Engineer: The target is the CRISPR type III-B/RAMP module-associated protein Cmr5.

Target sequence: MLRSLEQERAKYAWECIQEVKEEGEELQKNYNSYVKKAPTLIQTNGLPNALAFYYNRRKREKAYELLYKHIADWNQVKRIRGDKEFLLWIVEDASSMDVFQVTGEVIALLNWMKRFAEAELKGEET

Starting minibinder: DDDDEDEEELEFYLDFLKASQAILSYLQILLKYANDEEENADGEDLAAIRAKKKRIRSKIQSTQQQIQKYKQKIQALKALMALKASQ

Co-folded model of the target and the binder:
Amino acid sequence: MLRSLEQERAKYAWECIQEVKEEGEELQKNYNSYVKKAPTLIQTNGLPNALAFYYNRRKREKAYELLYKHIADWNQVKRIRGDKEFLLWIVEDASSMDVFQVTGEVIALLNWMKRFAEAELKGEET
Amino acid sequence: DDDDEDEEELEFYLDFLKASQAILSYLQILLKYANDEEENADGEDLAAIRAKKKRIRSKIQSTQQQIQKYKQKIQALKALMALKASQ
Repeated sequence: MLRSLEQERAKYAWECIQEVKEEGEELQKNYNSYVKKAPTLIQTNGLPNALAFYYNRRKREKAYELLYKHIADWNQVKRIRGDKEFLLWIVEDASSMDVFQVTGEVIALLNWMKRFAEAELKGEET
Repeated sequence: DDDDEDEEELEFYLDFLKASQAILSYLQILLKYANDEEENADGEDLAAIRAKKKRIRSKIQSTQQQIQKYKQKIQALKALMALKASQ
């Protein structure tokens, strides 16, 4: 079967959200909130700072760990970055052009992920 | 209400400051290693090492600027919160 890049992006985003859906409701609510804010957070603060923020919070909240993992494991990010750990690559190797390209790939993915998270995951409800 | 939102915003910027400071600390370690590499390199490798040092220093400078930006936002927010508390 032939797939466009957009179809691959949507498929991977769906798989990420289904992984989160197998977690408890509190993790789902947190991930949903974080993924919805992520495009703006990256645009306002830059990808390196956003990744460091997620990475630093990963031990306290599994939702941040999963969000970081899902972003880092995206094939279009790995195509640009290679085998190095994402934040390490950003800090040690990435040129400004590399960061610009990777940011575009990450934002495109996150737009699909937040759509599926809104549809599939528990949110803040009263 | 507004006080709870201000406190959450403050915690948010404090964590971003912490993240930026961690990046800066690591870059300073990388520069130290690059200086050691330069000392031990022969002449043919020196140009590559010096280019790497230049890139590390550029990243340090931009990270320091980001840290100052967050510090300024934190100070502004604290001043606003203090003003609200005096009402």

Analyst: Every structure and binding outcome here comes from computation, and nothing is measured.

Engineer: What does Ala22→His do in the binder's first helix?

Analyst: It is predicted to be tolerated, with no real gain. Ala22 has no steady contact with the target, and the larger histidine only grazes target Asn56. There seems to be room here, but filling it this way adds little. The starting design remains the incumbent, the best so far.

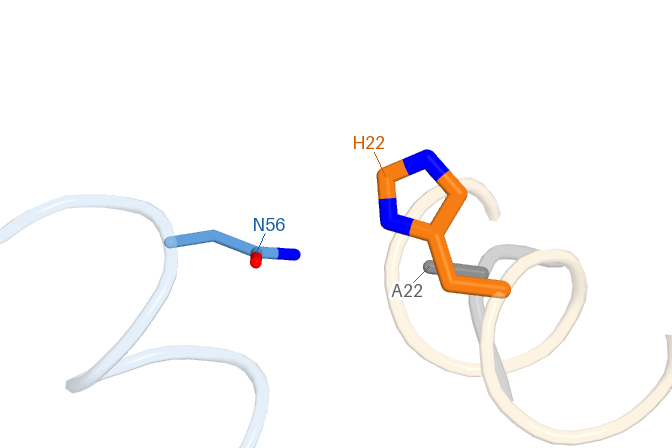
Ala22→His near target Asn56, with the old side chain in gray, the new one in orange and target residues in blue. Only one of the repeated predictions is pictured each time, with dashes for its possible hydrogen bonds; the discussion ignores those that don't recur across predictions.

Engineer: And Leu27→Val, further along that helix?

Analyst: That mutant is predicted to bind more weakly. Binder Leu27 rests against target Val91, a hydrophobic pairing. The mutant has no reliable pose, so its contacts are unknown, but valine is shorter and less suited to a helix, and may fail to reach that partner. Leucine stays.

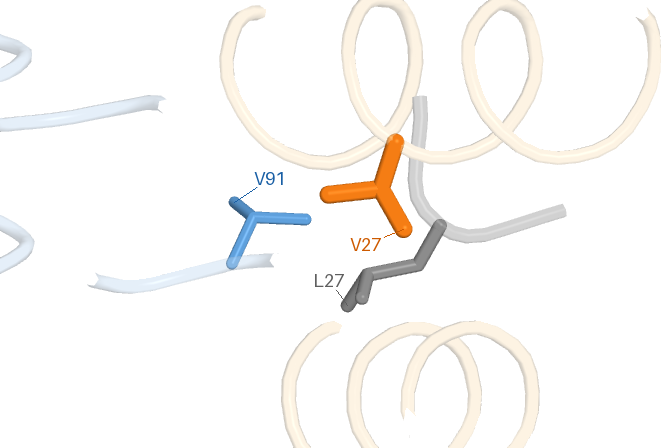
Leu27→Val beside target Val91.

Engineer: How about Asp15→Glu in the first helix with Lys59→Gln in the second?

Analyst: The calculation disfavors the pair, so neither is kept. Binder Asp15 lies against target Phe53 and Arg57 and forms salt bridges with Arg57 and Arg60. Binder Lys59 touches target Val91 and hydrogen-bonds to the backbone of Ile90 and Ala94. Glutamate keeps the charge but moves it outward, while glutamine is shorter than lysine and neutral. Either could upset these contacts, but the mutant's placement is uncertain and the effects cannot be separated.

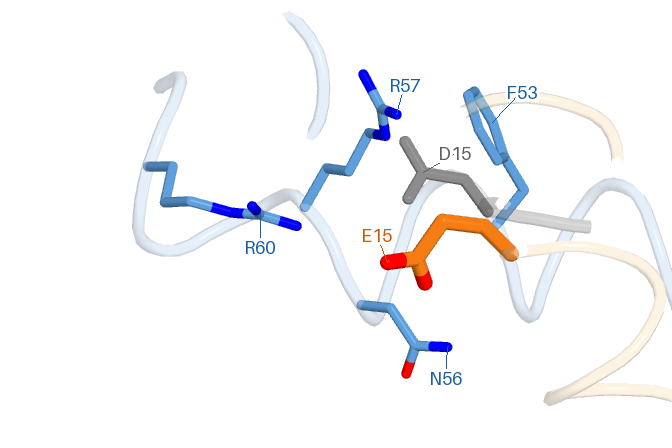
Asp15→Glu with target Phe53, Asn56, Arg57 and Arg60.

Engineer: What happens with Lys18→Ala?

Analyst: Predicted binding is essentially unchanged, although the mutant's pose is in doubt. Lys18, in the binder's first helix, only brushes target Asn56, so there is probably little to lose by trimming it. The incumbent stands.

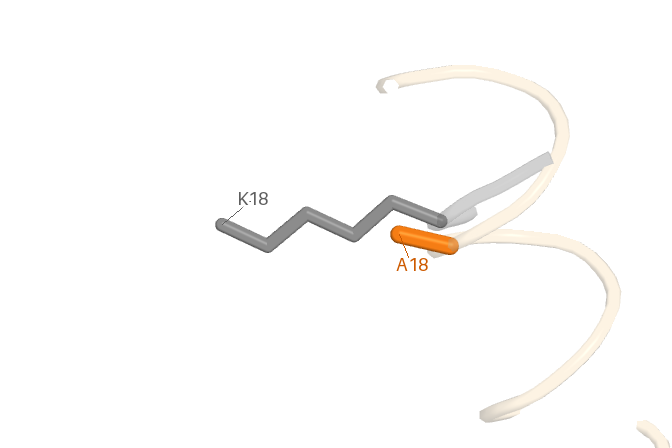
Lys18→Ala, with no target residue near enough to be drawn.

Engineer: Take Ser20→Thr and Tyr26→Asn together, both in the first helix.

Analyst: They are predicted to destabilize the complex and are dropped. Binder Ser20 makes only glancing contact with target Asn49, whereas Tyr26 covers target Leu88, Val91 and Glu92 and hydrogen-bonds to Glu92. Asparagine has neither the reach nor the broad surface of that ring, which makes it the likelier cause. That is an inference, since the substitutions come together and yield no dependable pose.

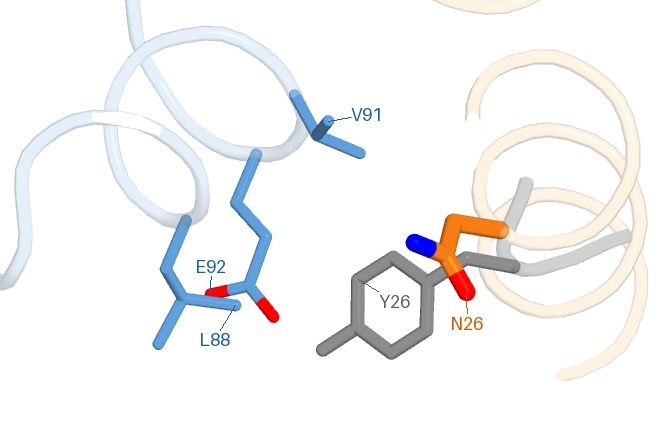
Tyr26→Asn with target Leu88, Val91 and Glu92.

Engineer: What about Leu30→Tyr?

Analyst: This substitution is predicted to be damaging. Leu30, one turn beyond Tyr26 on the binder, leans on target Glu92. A long, rigid ring may not fit where leucine does, though the mutant cannot be placed well enough to confirm that. Leu30 is retained.

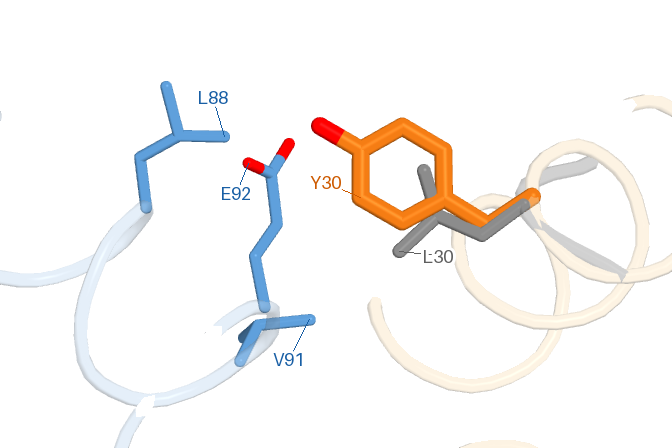
Leu30→Tyr, laid onto the earlier design's pose, with target Leu88, Val91 and Glu92.

Engineer: And Ala19→Phe?

Analyst: Weaker binding is predicted, so alanine stays. Binder Ala19 sits midway along the first helix's contact face, against target Ala52. Facing methyl groups let helices approach closely, and a phenyl ring would plausibly push them apart. The mutant's own pose is unresolved.

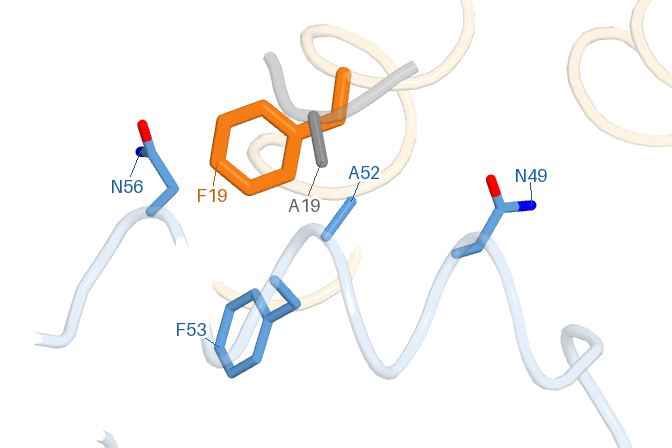
Ala19→Phe among target Asn49, Ala52, Phe53 and Asn56.

Engineer: What comes of Glu37→Arg in the first helix plus Ser62→Gln in the second?

Analyst: This mutant is favored by the calculation and becomes the incumbent, carrying both substitutions forward. Neither position has a steady target contact before or after, and binder Tyr26 even loses its packing against target Glu92, while keeping the hydrogen bond. The contacts do not explain the gain. Altered charge or glutamine's greater helix propensity might contribute, but neither substitution can be credited alone.

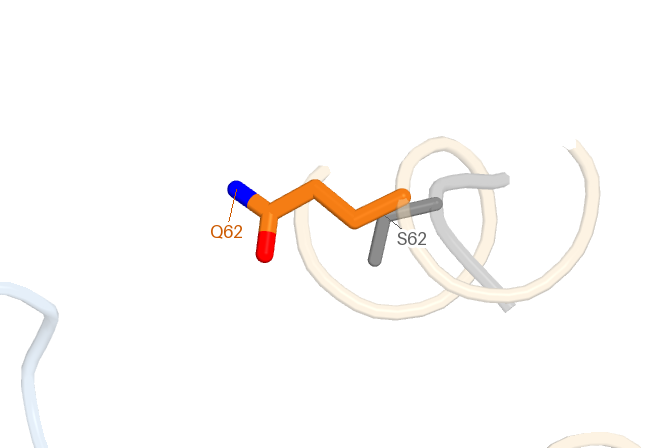
Ser62→Gln, with no target residue close enough to appear.

Engineer: How does Gln66→Thr fare?

Analyst: It is predicted to bind more weakly than the new incumbent and is discarded. Gln66, in the binder's second helix, lightly touches target Asn45 and Asn49. Such faint contacts explain little, and the mutant has no trustworthy pose. Threonine branches close to the backbone, so it may suit this helix less well.

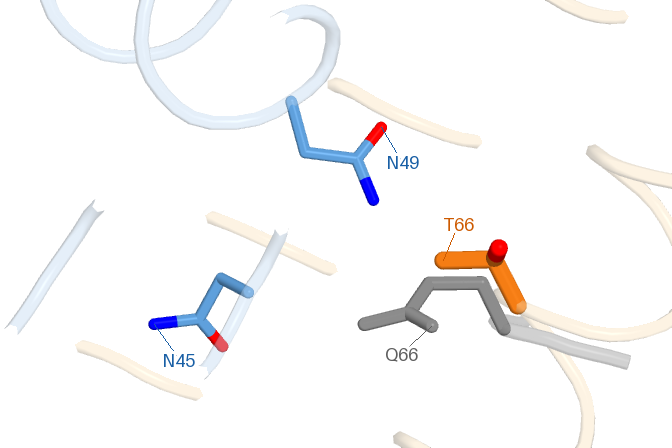
Gln66→Thr near target Asn45 and Asn49.

Engineer: Suppose Ser20→His, Tyr26→Asn and Lys59→Val come together.

Analyst: The complex is predicted to be strongly destabilized, and none is kept. In the incumbent, binder Ser20 hydrogen-bonds to target Asn49, Tyr26 lies on target Leu88 and Val91 and bonds to Glu92, and Lys59 touches target Val91 and bonds to the backbone of Ile90 and Ala94. Histidine adds bulk, asparagine removes the ring, and valine's side chain cannot donate a hydrogen bond. Several anchors are probably lost at once, but the pose is uncertain and no single cause is isolated.

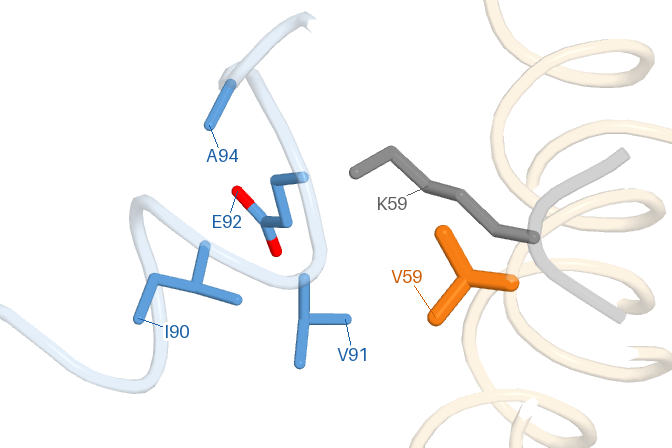
Lys59→Val with target Ile90, Val91, Glu92 and Ala94.

Engineer: What does Phe12→Met do, early in the first helix?

Analyst: It is predicted to stabilize the complex, and this mutant takes over as the incumbent. Binder Phe12 contacts target Leu41 and Phe53, while methionine keeps only Phe53. The binder also loses Ser20's hydrogen bond to target Asn49 and Tyr26's packing on target Val91. Those losses cannot account for an improvement. Perhaps a flexible hydrophobic chain settles against Phe53 more easily than a rigid ring.

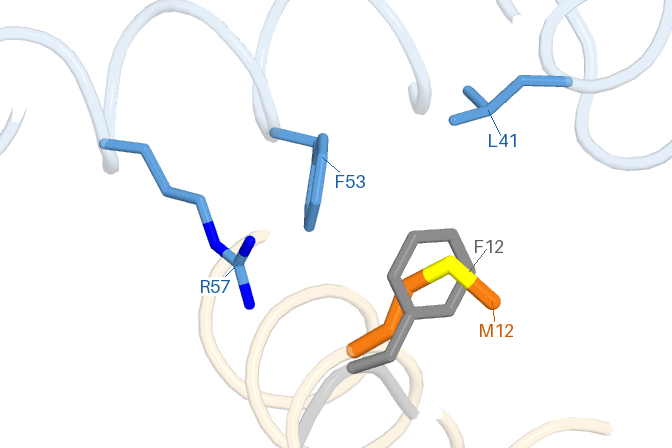
Phe12→Met with target Leu41, Phe53 and Arg57.

Engineer: And Tyr33→Gln, late in the same helix?

Analyst: The calculation finds it about neutral, so the incumbent is unchanged. Neither side chain holds a steady target contact. Elsewhere, binder Tyr26 regains target Val91, while binder Lys59 loses a hydrogen bond that it makes to Val91's backbone in the incumbent. Those shifts may offset each other.

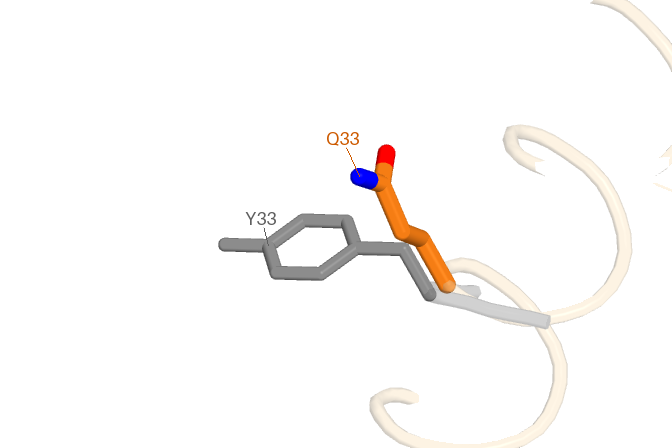
Tyr33→Gln, with no target residue within drawing range.

Engineer: What about Glu5→Lys and Ala22→Gln in the first helix, with Thr63→Ser in the second?

Analyst: The mutant is predicted to bind more tightly, and all three substitutions pass into the new incumbent. Binder positions 5 and 63 have no steady target contact either way, but Gln22 hydrogen-bonds to target Asn56, which alanine's side chain cannot do. Its flexible amide may find a geometry that histidine misses. Binder Ser20 also recovers its bond to target Asn49 and Tyr26 its contact with target Val91, while Ile23 loses target Ala52. Gln22 is a plausible contributor, though it is not tested alone.

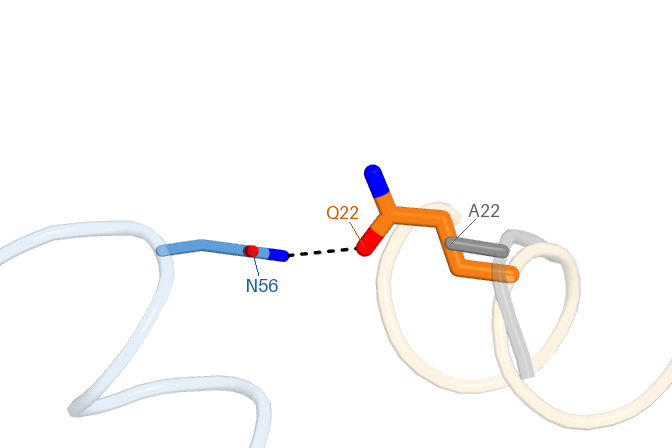
Ala22→Gln beside target Asn56.

Engineer: How does the neighboring Ile23→Leu compare?

Analyst: It is predicted to be tolerated, without displacing the incumbent. Binder Ile23 rests on target Val91, whereas leucine meets Pro48 and Ala52 instead. Binder Leu30 picks up target Val91, and Tyr26 gains packing on target Glu92. This looks like an even exchange of contacts.

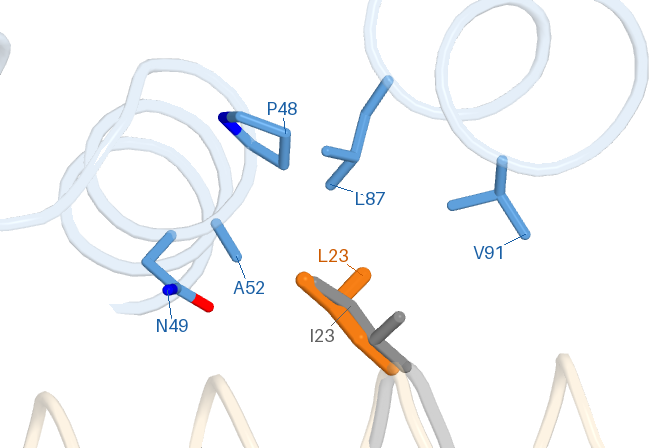
Ile23→Leu with target Pro48, Asn49, Ala52, Leu87 and Val91.

Engineer: And Phe16→Tyr?

Analyst: Much weaker binding is predicted, so phenylalanine stays. Binder Phe16, in the first helix, nestles among target Leu41, Asn45, Asn49, Ala50 and Phe53. Tyrosine loses Leu41 and Ala50, and added packing between binder Tyr26 and target Glu92 does not compensate. The pocket probably has neither room nor a polar partner for the hydroxyl at the ring's tip.

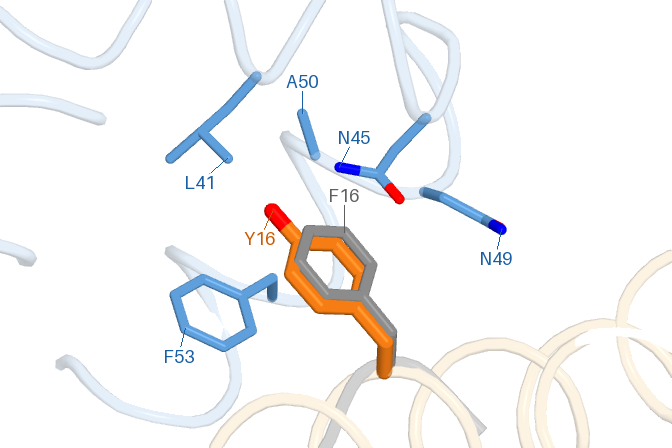
Phe16→Tyr among target Leu41, Asn45, Asn49, Ala50 and Phe53.

Engineer: What happens when Ile23→Leu and Gln66→Thr are combined?

Analyst: The calculation strongly disfavors this mutant, and the incumbent holds. Binder Leu23 trades target Val91 for Pro48 and Asn49, and Thr66 presses against Asn49 and hydrogen-bonds to it, where glutamine only skims. Binder Leu30 gains target Val91, Arg55 gains target Ser95, and Lys69 bonds to target Thr44's backbone. However, binder Asp15 loses target Phe53, and Lys59 loses its bond to target Val91's backbone, so the new contacts may reflect a shift in seating. Leu23 alone is neutral and Thr66 is unfavorable in an earlier incumbent, which points toward threonine, though the pairing may add to the cost.

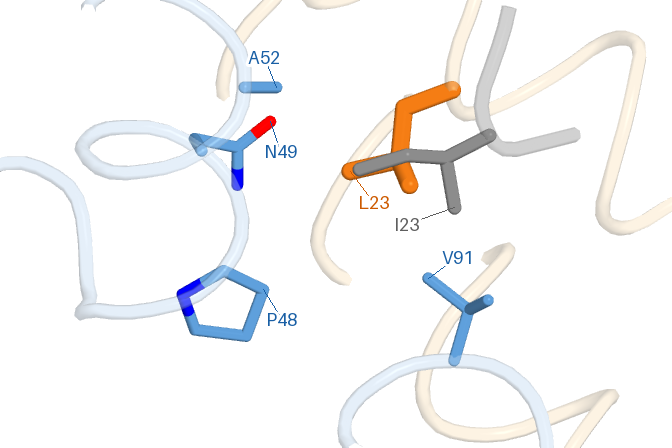
Ile23→Leu in the combined mutant, with target Pro48, Asn49, Ala52 and Val91.

Engineer: Which design comes out best overall?

Analyst: The incumbent carrying Glu5→Lys, Phe12→Met, Ala22→Gln, Glu37→Arg, Ser62→Gln and Thr63→Ser. It is predicted to bind far more tightly than the start, with a confidently modelled interface.

Final sequence: DDDDKDEEELEMYLDFLKASQQILSYLQILLKYANDREENADGEDLAAIRAKKKRIRSKIQQSQQQIQKYKQKIQALKALMALKASQ

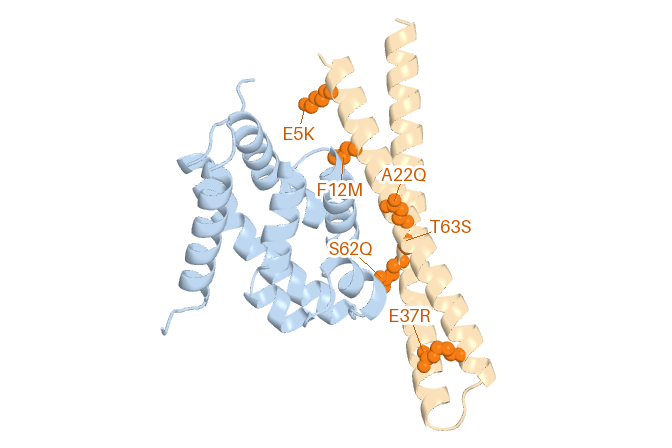
The whole final complex, with the target in pale blue, the binder in pale orange and side chains that differ from the start as orange spheres.

Engineer: So what does this target want from a binder?

Analyst: The predictions favor a first helix that fits closely against the target. It presents phenylalanine at 16 to the pocket by target Leu41, Ala50 and Phe53, flexible methionine at 12 to Phe53, and small alanine at 19 to Ala52. Further along, binder Ile23, Tyr26 and Leu27 gather around target Val91, with Leu30 against Glu92. Position 23 also accepts leucine.

Polar contacts frame this packing in the favored design. Binder Asp15 pairs with target Arg57 and Arg60, and binder Glu11 with Arg60. Binder Ser20, Gln22 and Tyr26 hydrogen-bond to target Asn49, Asn56 and Glu92, respectively. From the second helix, Lys59 bonds to the target backbone at Ile90, Val91 and Ala94, and Tyr70 to target Asn45.

The calculations argue against tyrosine at binder position 16 above all, and against aromatic bulk at 19 or 30, valine at 27 and threonine at 66. Replacing Asp15, Ser20, Tyr26 or Lys59 is disfavored too, though the evidence comes only from combined substitutions. Positions 18 and 33 appear permissive. Overall, the predictions favor preserving the snug fit over simply adding contacts.